The target is a methyl-accepting chemotaxis protein from Methanomassiliicoccales, or possibly one domain of it. The site is a mostly helical surface, flanked by strand and loop residues, where acidic side chains lie beside a small hydrophobic patch and several arginines.

Target sequence: MPDVKDVCQGPPRLSREDRDKIVSRIHSLLFWVGEVIPQDIVVGDRKVNLRDIVFDYIVRDSHTEEERREAETLARLLDDKIKEMEREIKHGDVTRAKACGLMNEARSLMRAVDELRSTSEKDDQIKYRELMGKVEDAKRWQEFLKEVR

The starting binder is an antibody Fv: VH: DVQLQESGPSLVKPSQTLSLTCSVTGDSITSHRQSWIRKFPGNRLEYMGYVNFFGETRYNPSLKSRISITRDTSKNQYYLDLNSVTTEDTATYYCANKLLEYWGQGTLVTVSA VL: DIVLTQSPATLSVTPGNSVSLSCRASQSVRIHLHWYQQKSHESPRLLIKFISQSISGIPSRFSGSGSGTDFTLSINSVETEDFGMYFCQQNYKSPATFGGGTKLEIK

In silico complex, binder last:
Amino acid sequence: MPDVKDVCQGPPRLSREDRDKIVSRIHSLLFWVGEVIPQDIVVGDRKVNLRDIVFDYIVRDSHTEEERREAETLARLLDDKIKEMEREIKHGDVTRAKACGLMNEARSLMRAVDELRSTSEKDDQIKYRELMGKVEDAKRWQEFLKEVR
Amino acid sequence: DVQLQESGPSLVKPSQTLSLTCSVTGDSITSHRQSWIRKFPGNRLEYMGYVNFFGETRYNPSLKSRISITRDTSKNQYYLDLNSVTTEDTATYYCANKLLEYWGQGTLVTVSA
Amino acid sequence: DIVLTQSPATLSVTPGNSVSLSCRASQSVRIHLHWYQQKSHESPRLLIKFISQSISGIPSRFSGSGSGTDFTLSINSVETEDFGMYFCQQNYKSPATFGGGTKLEIK
Repeated sequence: MPDVKDVCQGPPRLSREDRDKIVSRIHSLLFWVGEVIPQDIVVGDRKVNLRDIVFDYIVRDSHTEEERREAETLARLLDDKIKEMEREIKHGDVTRAKACGLMNEARSLMRAVDELRSTSEKDDQIKYRELMGKVEDAKRWQEFLKEVR
Repeated sequence: DVQLQESGPSLVKPSQTLSLTCSVTGDSITSHRQSWIRKFPGNRLEYMGYVNFFGETRYNPSLKSRISITRDTSKNQYYLDLNSVTTEDTATYYCANKLLEYWGQGTLVTVSA
Repeated sequence: DIVLTQSPATLSVTPGNSVSLSCRASQSVRIHLHWYQQKSHESPRLLIKFISQSISGIPSRFSGSGSGTDFTLSINSVETEDFGMYFCQQNYKSPATFGGGTKLEIK
């Protein structure tokens, strides 16, 4: 007796309501994303090993400016692909099975985007703390010089 | 598991272009930066440049007008071209990847007349 | 360019003794300082990454410490296979740079 209310079960033809529910599930934090990040993704005309790139970025807690730029570029490209998938679900000539496949893939890409951006946000926080420490040191040195003149 | 191997000529004449190939197995060159490094006589190491997973390149400014790094993802290979070499370019050349954790065995290139 | 200055240039040691190798950066490299070993006729081998993080397959007698601009590689109880060149490397700011190296040799 499985729950027959799952929007991914039913006839191949999608209603507008079904399409809106499927797109809504892409953004819902209540649904478990069991799909692994795709191993490859096409960027421009080239295949890129997405899983390795994301994993290598998120397991480290400090990144160079070049690495952060590359991660943000990747996140934007993934956002664009997610938007394409949403448009295909909402407006495309797709079956229910195809739309739900696109939904699961989009959720996996959203996980990758979130991981990349939250890792970069932690890195920005560390750089801010280091900068404020250098400002404090510079202020202490200037005060010291005033005292010994 | 990851292996890199340099190949190319061991002797190049001054003013010519030095061309090397790095063949990578056990990992995709679209996953990480792929770098070239050289070691001069006297144990000085110089980072030459990289190609990233998008195919974008970054070069050491000391080499910028002479260096080109390219790749062929279908062969899982990347390449170094260094133009207008002089005897000062005599060095052992290494390819490396993954934050310089994996290195090729290196190839000595001698520039002499 | 960030200059990495290693000292001493040569370090003579009797096996069994402990040593420390110094690397000083001309400006902060945060945690992006790495150590390599290179023996004669071999490729460089990563020993320590990010100041102090161990590498699988590297003996535990190798350790790293430091912060910002001053870094140390320590070898506890040097073994005969440890003799060779040691380099520090930063990749915080482009271009990545290496130190001039410390030669570890038998006393």

Binder residues carry H: for the heavy chain or L: for the light chain, and target residues have no prefix. Numbering is sequential along each chain and follows no antibody scheme. All structures and binding outcomes here are computed predictions, and none comes from an experiment.

The first variant changes L: alanine 96 to serine and scores level with the starting design, which remains the working design. Neither side chain makes a steady target contact from this CDR-L3 position. A hydrogen bond appears elsewhere, between H:Thr30 and the backbone of Lys47, without benefit.

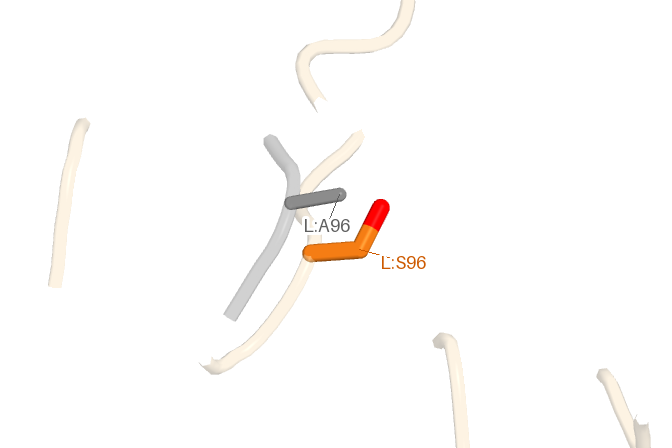
L: alanine 96 to serine, with the old side chain gray and the new one orange; target residues, blue in close-ups, are too distant to appear here. These views use one predicted model apiece and draw its polar contacts as dashes; only those that persist from model to model count as bonds in the text.

Mutating H: glutamate 56 to aspartate leaves predicted binding about the same and is not kept. In CDR-H2, glutamate forms a salt bridge with Arg69, while the shorter aspartate pairs with Arg46, apparently an even trade. H:Phe54 also stops packing against Glu70.

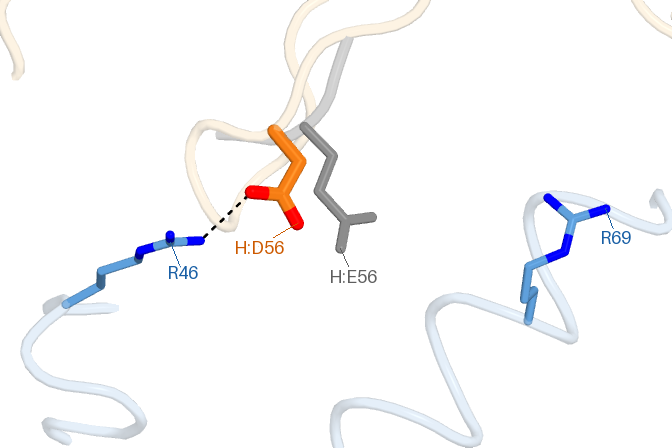
H: glutamate 56 to aspartate, with target Arg46 and Arg69.

Combining H: threonine 30 to serine with L: serine 94 to threonine brings neither a predicted gain nor a loss, and both are set aside. H:Thr30 only grazes the target around Lys47, whereas serine hydrogen-bonds to that residue's backbone. The light-chain position stays at the fringe of Glu66 with either side chain.

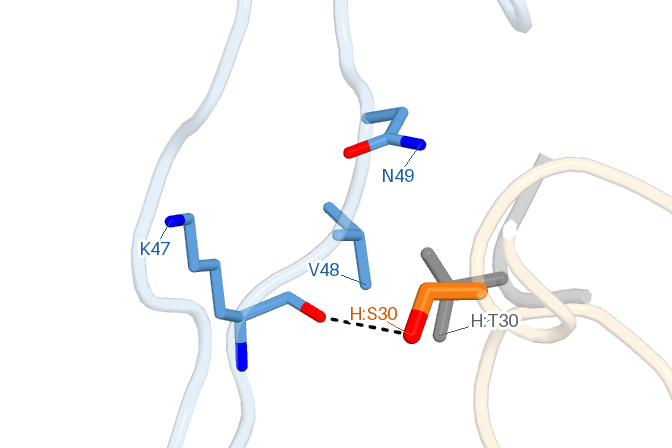
H: threonine 30 to serine, with target Lys47, Val48 and Asn49.

With L: phenylalanine 50 to asparagine, the variant scores alongside the working design, so phenylalanine stays. Its ring in CDR-L2 rests against Arg60, while asparagine finds no steady partner. The hydrogen bond from H:His32 to target Asp56 also disappears, suggesting that neither contact is essential.

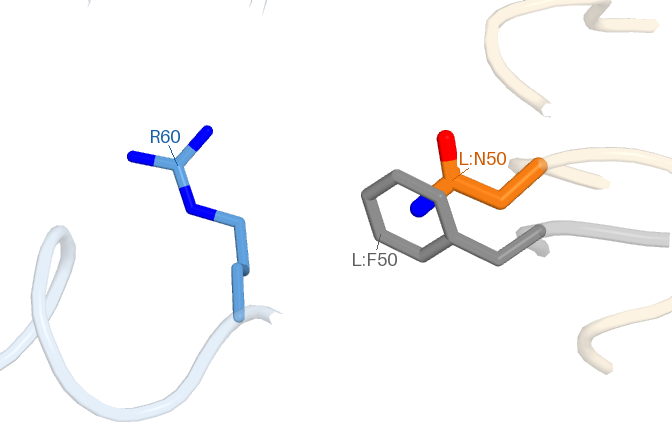
L: phenylalanine 50 to asparagine, with target Arg60.

Changing H: phenylalanine 54 to leucine improves the modelled interface, and this variant becomes the working design. Phenylalanine lies across Glu70, Thr73, Leu74 and Leu77. Leucine keeps only Thr73, but neighbouring H:Phe53 now reaches Leu74, and L:Arg30 meets Lys127. The smaller side chain may let CDR-H2 settle more comfortably against the helix.

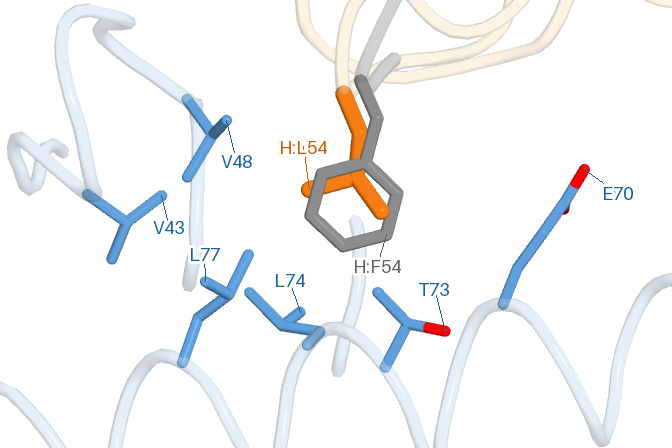
H: phenylalanine 54 to leucine, with target Glu70, Thr73, Leu74 and Leu77.

Mutating H: phenylalanine 53 to valine gives a poorer predicted binder and is dropped. The ring packs against Ile53, Glu70 and Leu74 of the target, whereas valine merely brushes Arg46, Val48 and Ile53. Other contacts rearrange: H:Leu54 picks up Leu74, for example, and the salt bridges to Arg69 and Glu130 are lost. Valine is probably too short to cover the hydrophobic patch.

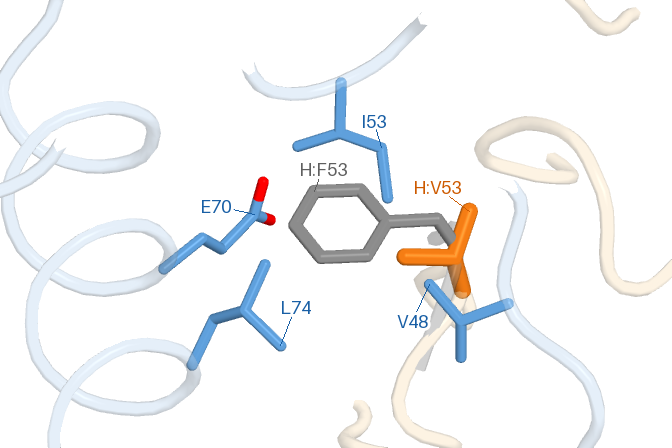
H: phenylalanine 53 to valine, with target Val48, Ile53, Glu70 and Leu74.

The mutation L: arginine 30 to tyrosine makes no clear difference to the score, and arginine is retained. From CDR-L1, arginine lies against Lys127 and forms a salt bridge with Glu130, while tyrosine hardly reaches Glu130. These contacts outside the main site appear to contribute little.

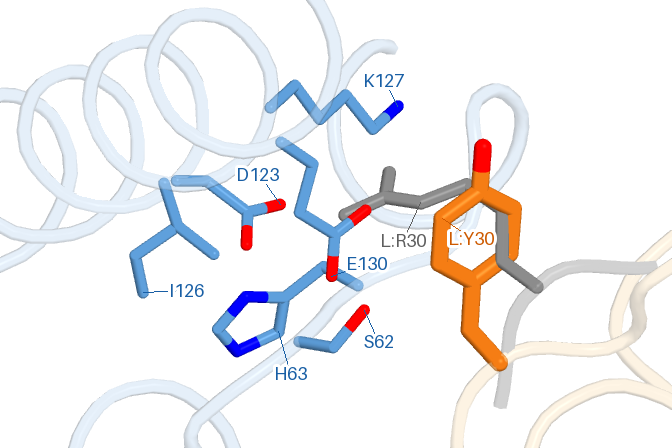
L: arginine 30 to tyrosine, with target residues including Ser62, His63, Lys127 and Glu130.

Together, H: leucine 99 to isoleucine and L: isoleucine 55 to valine score on a par with the working design and are not adopted. H:Leu99 in CDR-H3 skims Arg60 and Glu67, and isoleucine has no steady contact. The light-chain position engages nothing either way. L:Arg30 leaves Lys127 at no evident cost.

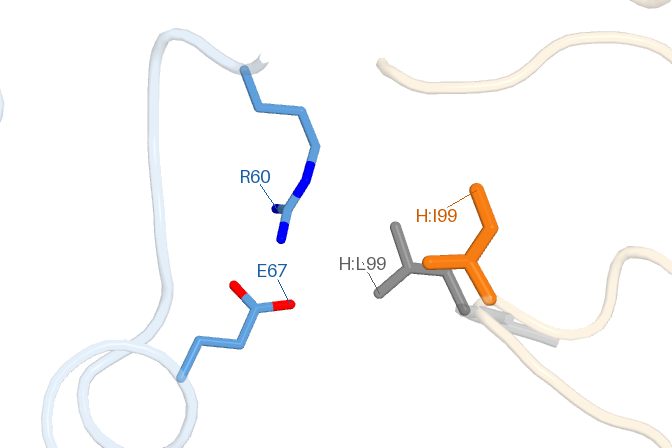
H: leucine 99 to isoleucine, with target Arg60 and Glu67.

Pairing H: leucine 54 to tyrosine with H: leucine 99 to methionine is a predicted loss, so both leucines stay. Tyrosine keeps Thr73 and adds packing against Arg46 and Glu70, while methionine makes no lasting contact. H:Ser31 gains contacts with Asn49, and L:Arg30 loses Lys127. An aromatic ring may again fit poorly at H:54, although this variant cannot separate the two mutations.

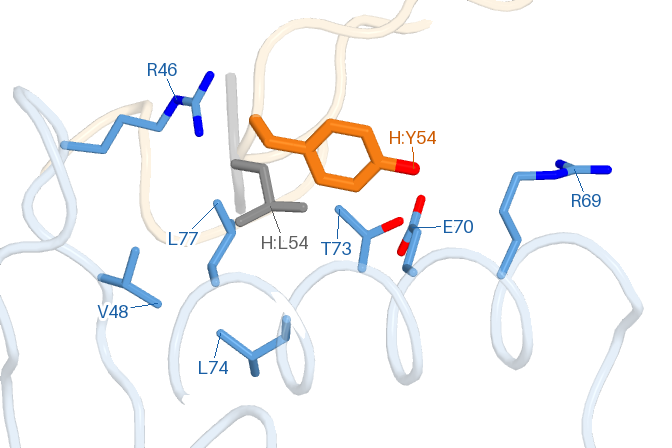
H: leucine 54 to tyrosine, with target residues including Arg46, Glu70 and Thr73.

Changing H: arginine 33 to lysine is neutral by the score and is not carried forward. Arginine in CDR-H1 forms a salt bridge with Glu70, whereas lysine only approaches Glu66 and Glu70. A positive charge near these acids may be enough without a steady pairing.

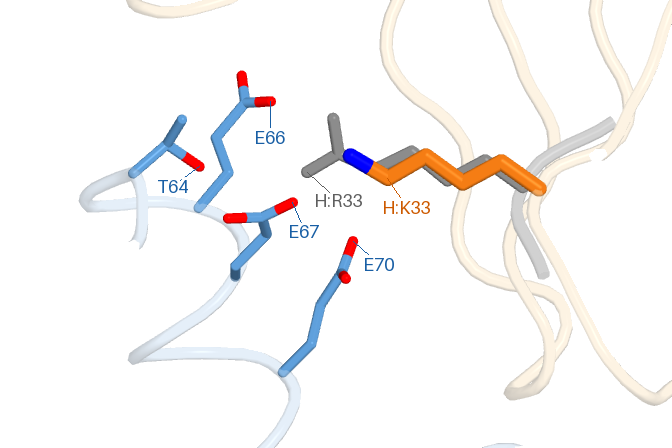
H: arginine 33 to lysine, with target Thr64, Glu66, Glu67 and Glu70.

With L: tyrosine 92 to glutamine, the variant scores above the working design and replaces it. Both side chains in CDR-L3 make only glancing contact with Thr64, so direct contacts do not explain the result. L:Arg30 gives up Lys127 and Glu130 and hydrogen-bonds to the backbone of His63, which may seat the light chain better on the target loop.

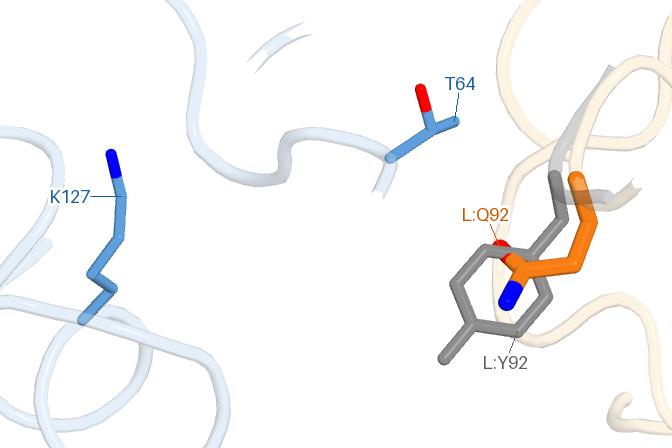
L: tyrosine 92 to glutamine, with target Thr64 and Lys127.

A variant carrying H: aspartate 27 to threonine and H: asparagine 52 to aspartate is inferior by the score, and neither mutation is kept. Threonine removes a negative charge close to target Asp52. However, H:Asn52 hydrogen-bonds to Glu70, and aspartate replaces that bond with two carboxylates side by side. The new repulsion plausibly outweighs the relief, though neither mutation is tested alone.

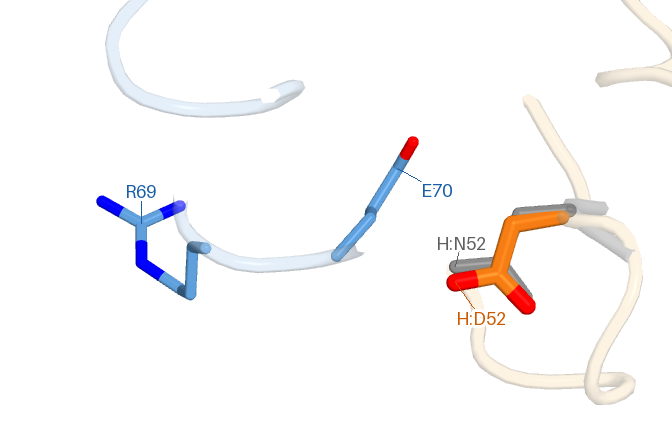
H: asparagine 52 to aspartate, with target Arg69 and Glu70.

On changing H: leucine 54 to methionine, the modelled interface deteriorates, and leucine stays. In the current working design, leucine packs against Thr73 and has a backbone hydrogen bond with Arg46. Methionine keeps Thr73, loses that bond and presses on Glu70. Phenylalanine and tyrosine also contact Glu70 from here, so a compact side chain that leaves this acid room may fit best.

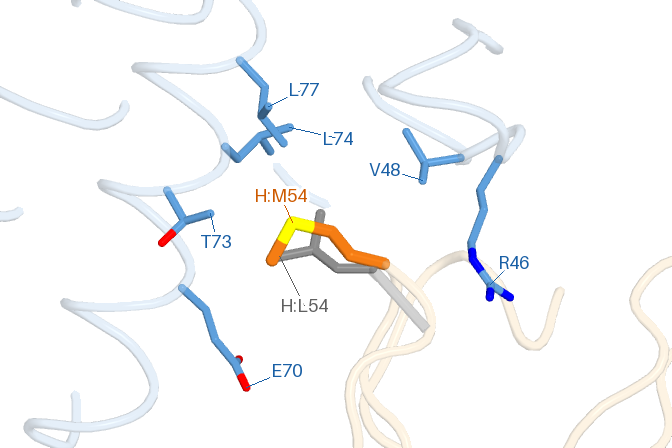
H: leucine 54 to methionine, with target residues including Arg46, Glu70 and Thr73.

Combining H: threonine 30 to lysine with L: histidine 32 to leucine produces a large predicted loss, and both are discarded. In the working design, H:Thr30 lies against Lys47 and Val48 and shares a backbone hydrogen bond with Asn49. L:His32 hydrogen-bonds to Ser62 and packs along Ser62, His63 and Thr64. The variant cannot be placed reliably on the target, so its contacts are unknown and either mutation, or both, could be responsible.

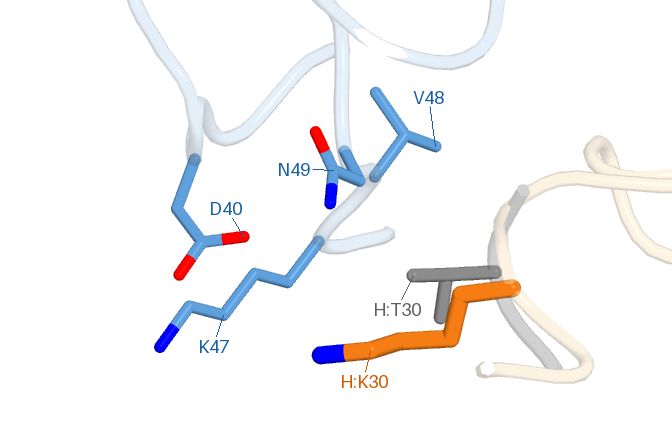
H: threonine 30 to lysine, with target Asp40, Lys47, Val48 and Asn49.

The single mutation L: histidine 32 to asparagine scores below the working design and is dropped. Histidine's hydrogen bond and packing along the target loop give way to a faint contact with Thr64. L:Arg30 also loses its bond to His63, although L:Phe50 gains Ser62. Polarity alone seems insufficient here, and the ring's shape probably matters.

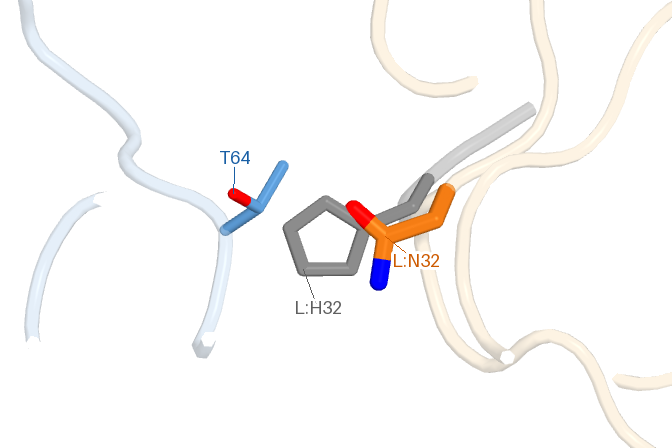
L: histidine 32 to asparagine, with target Thr64 and the old binder superimposed on the new pose.

Pairing H: histidine 32 to glycine with H: glutamate 56 to aspartate gives a better predicted binder, and both enter the working design. Glycine gives up histidine's hydrogen bond to target Asp56, which now forms a salt bridge with H:Lys98. Meanwhile, H:Asp56 pairs with Arg46 in place of Arg69, and H:Leu54 reaches Leu77. Removing the histidine may clear a path for the lysine. The aspartate alone is neutral in the starting design, but glycine is never tested alone, so the predicted gain belongs to the pair.

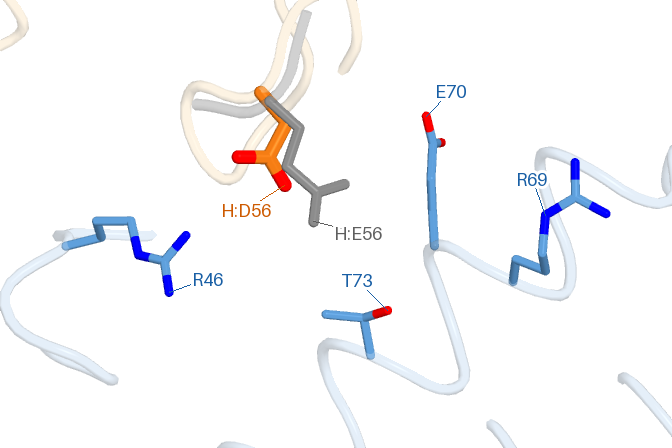
H: glutamate 56 to aspartate, with target Arg46, Arg69, Glu70 and Thr73.

Mutating L: isoleucine 55 to methionine leaves the score essentially unchanged, and isoleucine stays. Like valine before them, neither side chain holds a contact with the target from this position.

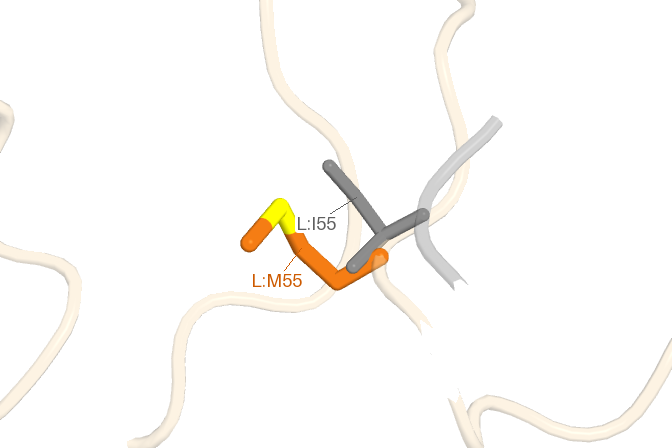
L: isoleucine 55 to methionine, with no target residue near enough to show.

The best design overall carries H: histidine 32 to glycine, H: phenylalanine 54 to leucine, H: glutamate 56 to aspartate and L: tyrosine 92 to glutamine. It scores far above the starting design, and its interface is predicted with moderate confidence.

Final sequence: VH: DVQLQESGPSLVKPSQTLSLTCSVTGDSITSGRQSWIRKFPGNRLEYMGYVNFLGDTRYNPSLKSRISITRDTSKNQYYLDLNSVTTEDTATYYCANKLLEYWGQGTLVTVSA VL: DIVLTQSPATLSVTPGNSVSLSCRASQSVRIHLHWYQQKSHESPRLLIKFISQSISGIPSRFSGSGSGTDFTLSINSVETEDFGMYFCQQNQKSPATFGGGTKLEIK

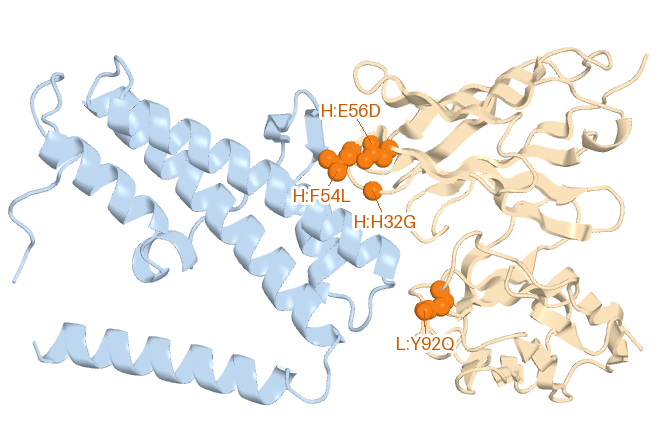
The final complex, with the target pale blue, the binder pale orange and side chains that differ from the start as orange spheres.

Against this target, the predictions favor a large hydrophobic ring at H:53, covering Ile53 and Leu74, next to a compact leucine at H:54 on Thr73 and Leu77. Around Glu66 and Glu70, they favor hydrogen-bond donors and positive charges, supplied by H:Arg33, H:Tyr50, H:Asn52 and H:Arg58, with lysine tolerated at H:33. Glycine at H:32 and aspartate at H:56 are favored as a pair, accompanied by salt bridges from H:Lys98 to target Asp56 and from H:Asp56 to Arg46. Small hydroxyl side chains at H:30 and H:31 suit the stretch from Lys47 to Asp52. Along the loop from Ser62 to Thr64, the predictions favor histidine at L:32, with glutamine nearby at L:92.

They disfavor shrinking H:Phe53 to valine, placing an aromatic or methionine at H:54, and replacing L:His32. An acid at H:52 and lysine at H:30 are also suspect, though the evidence comes only from paired mutations. The substitutions tried at L:30, L:50, L:55, L:94 and L:96 make little difference to predicted binding.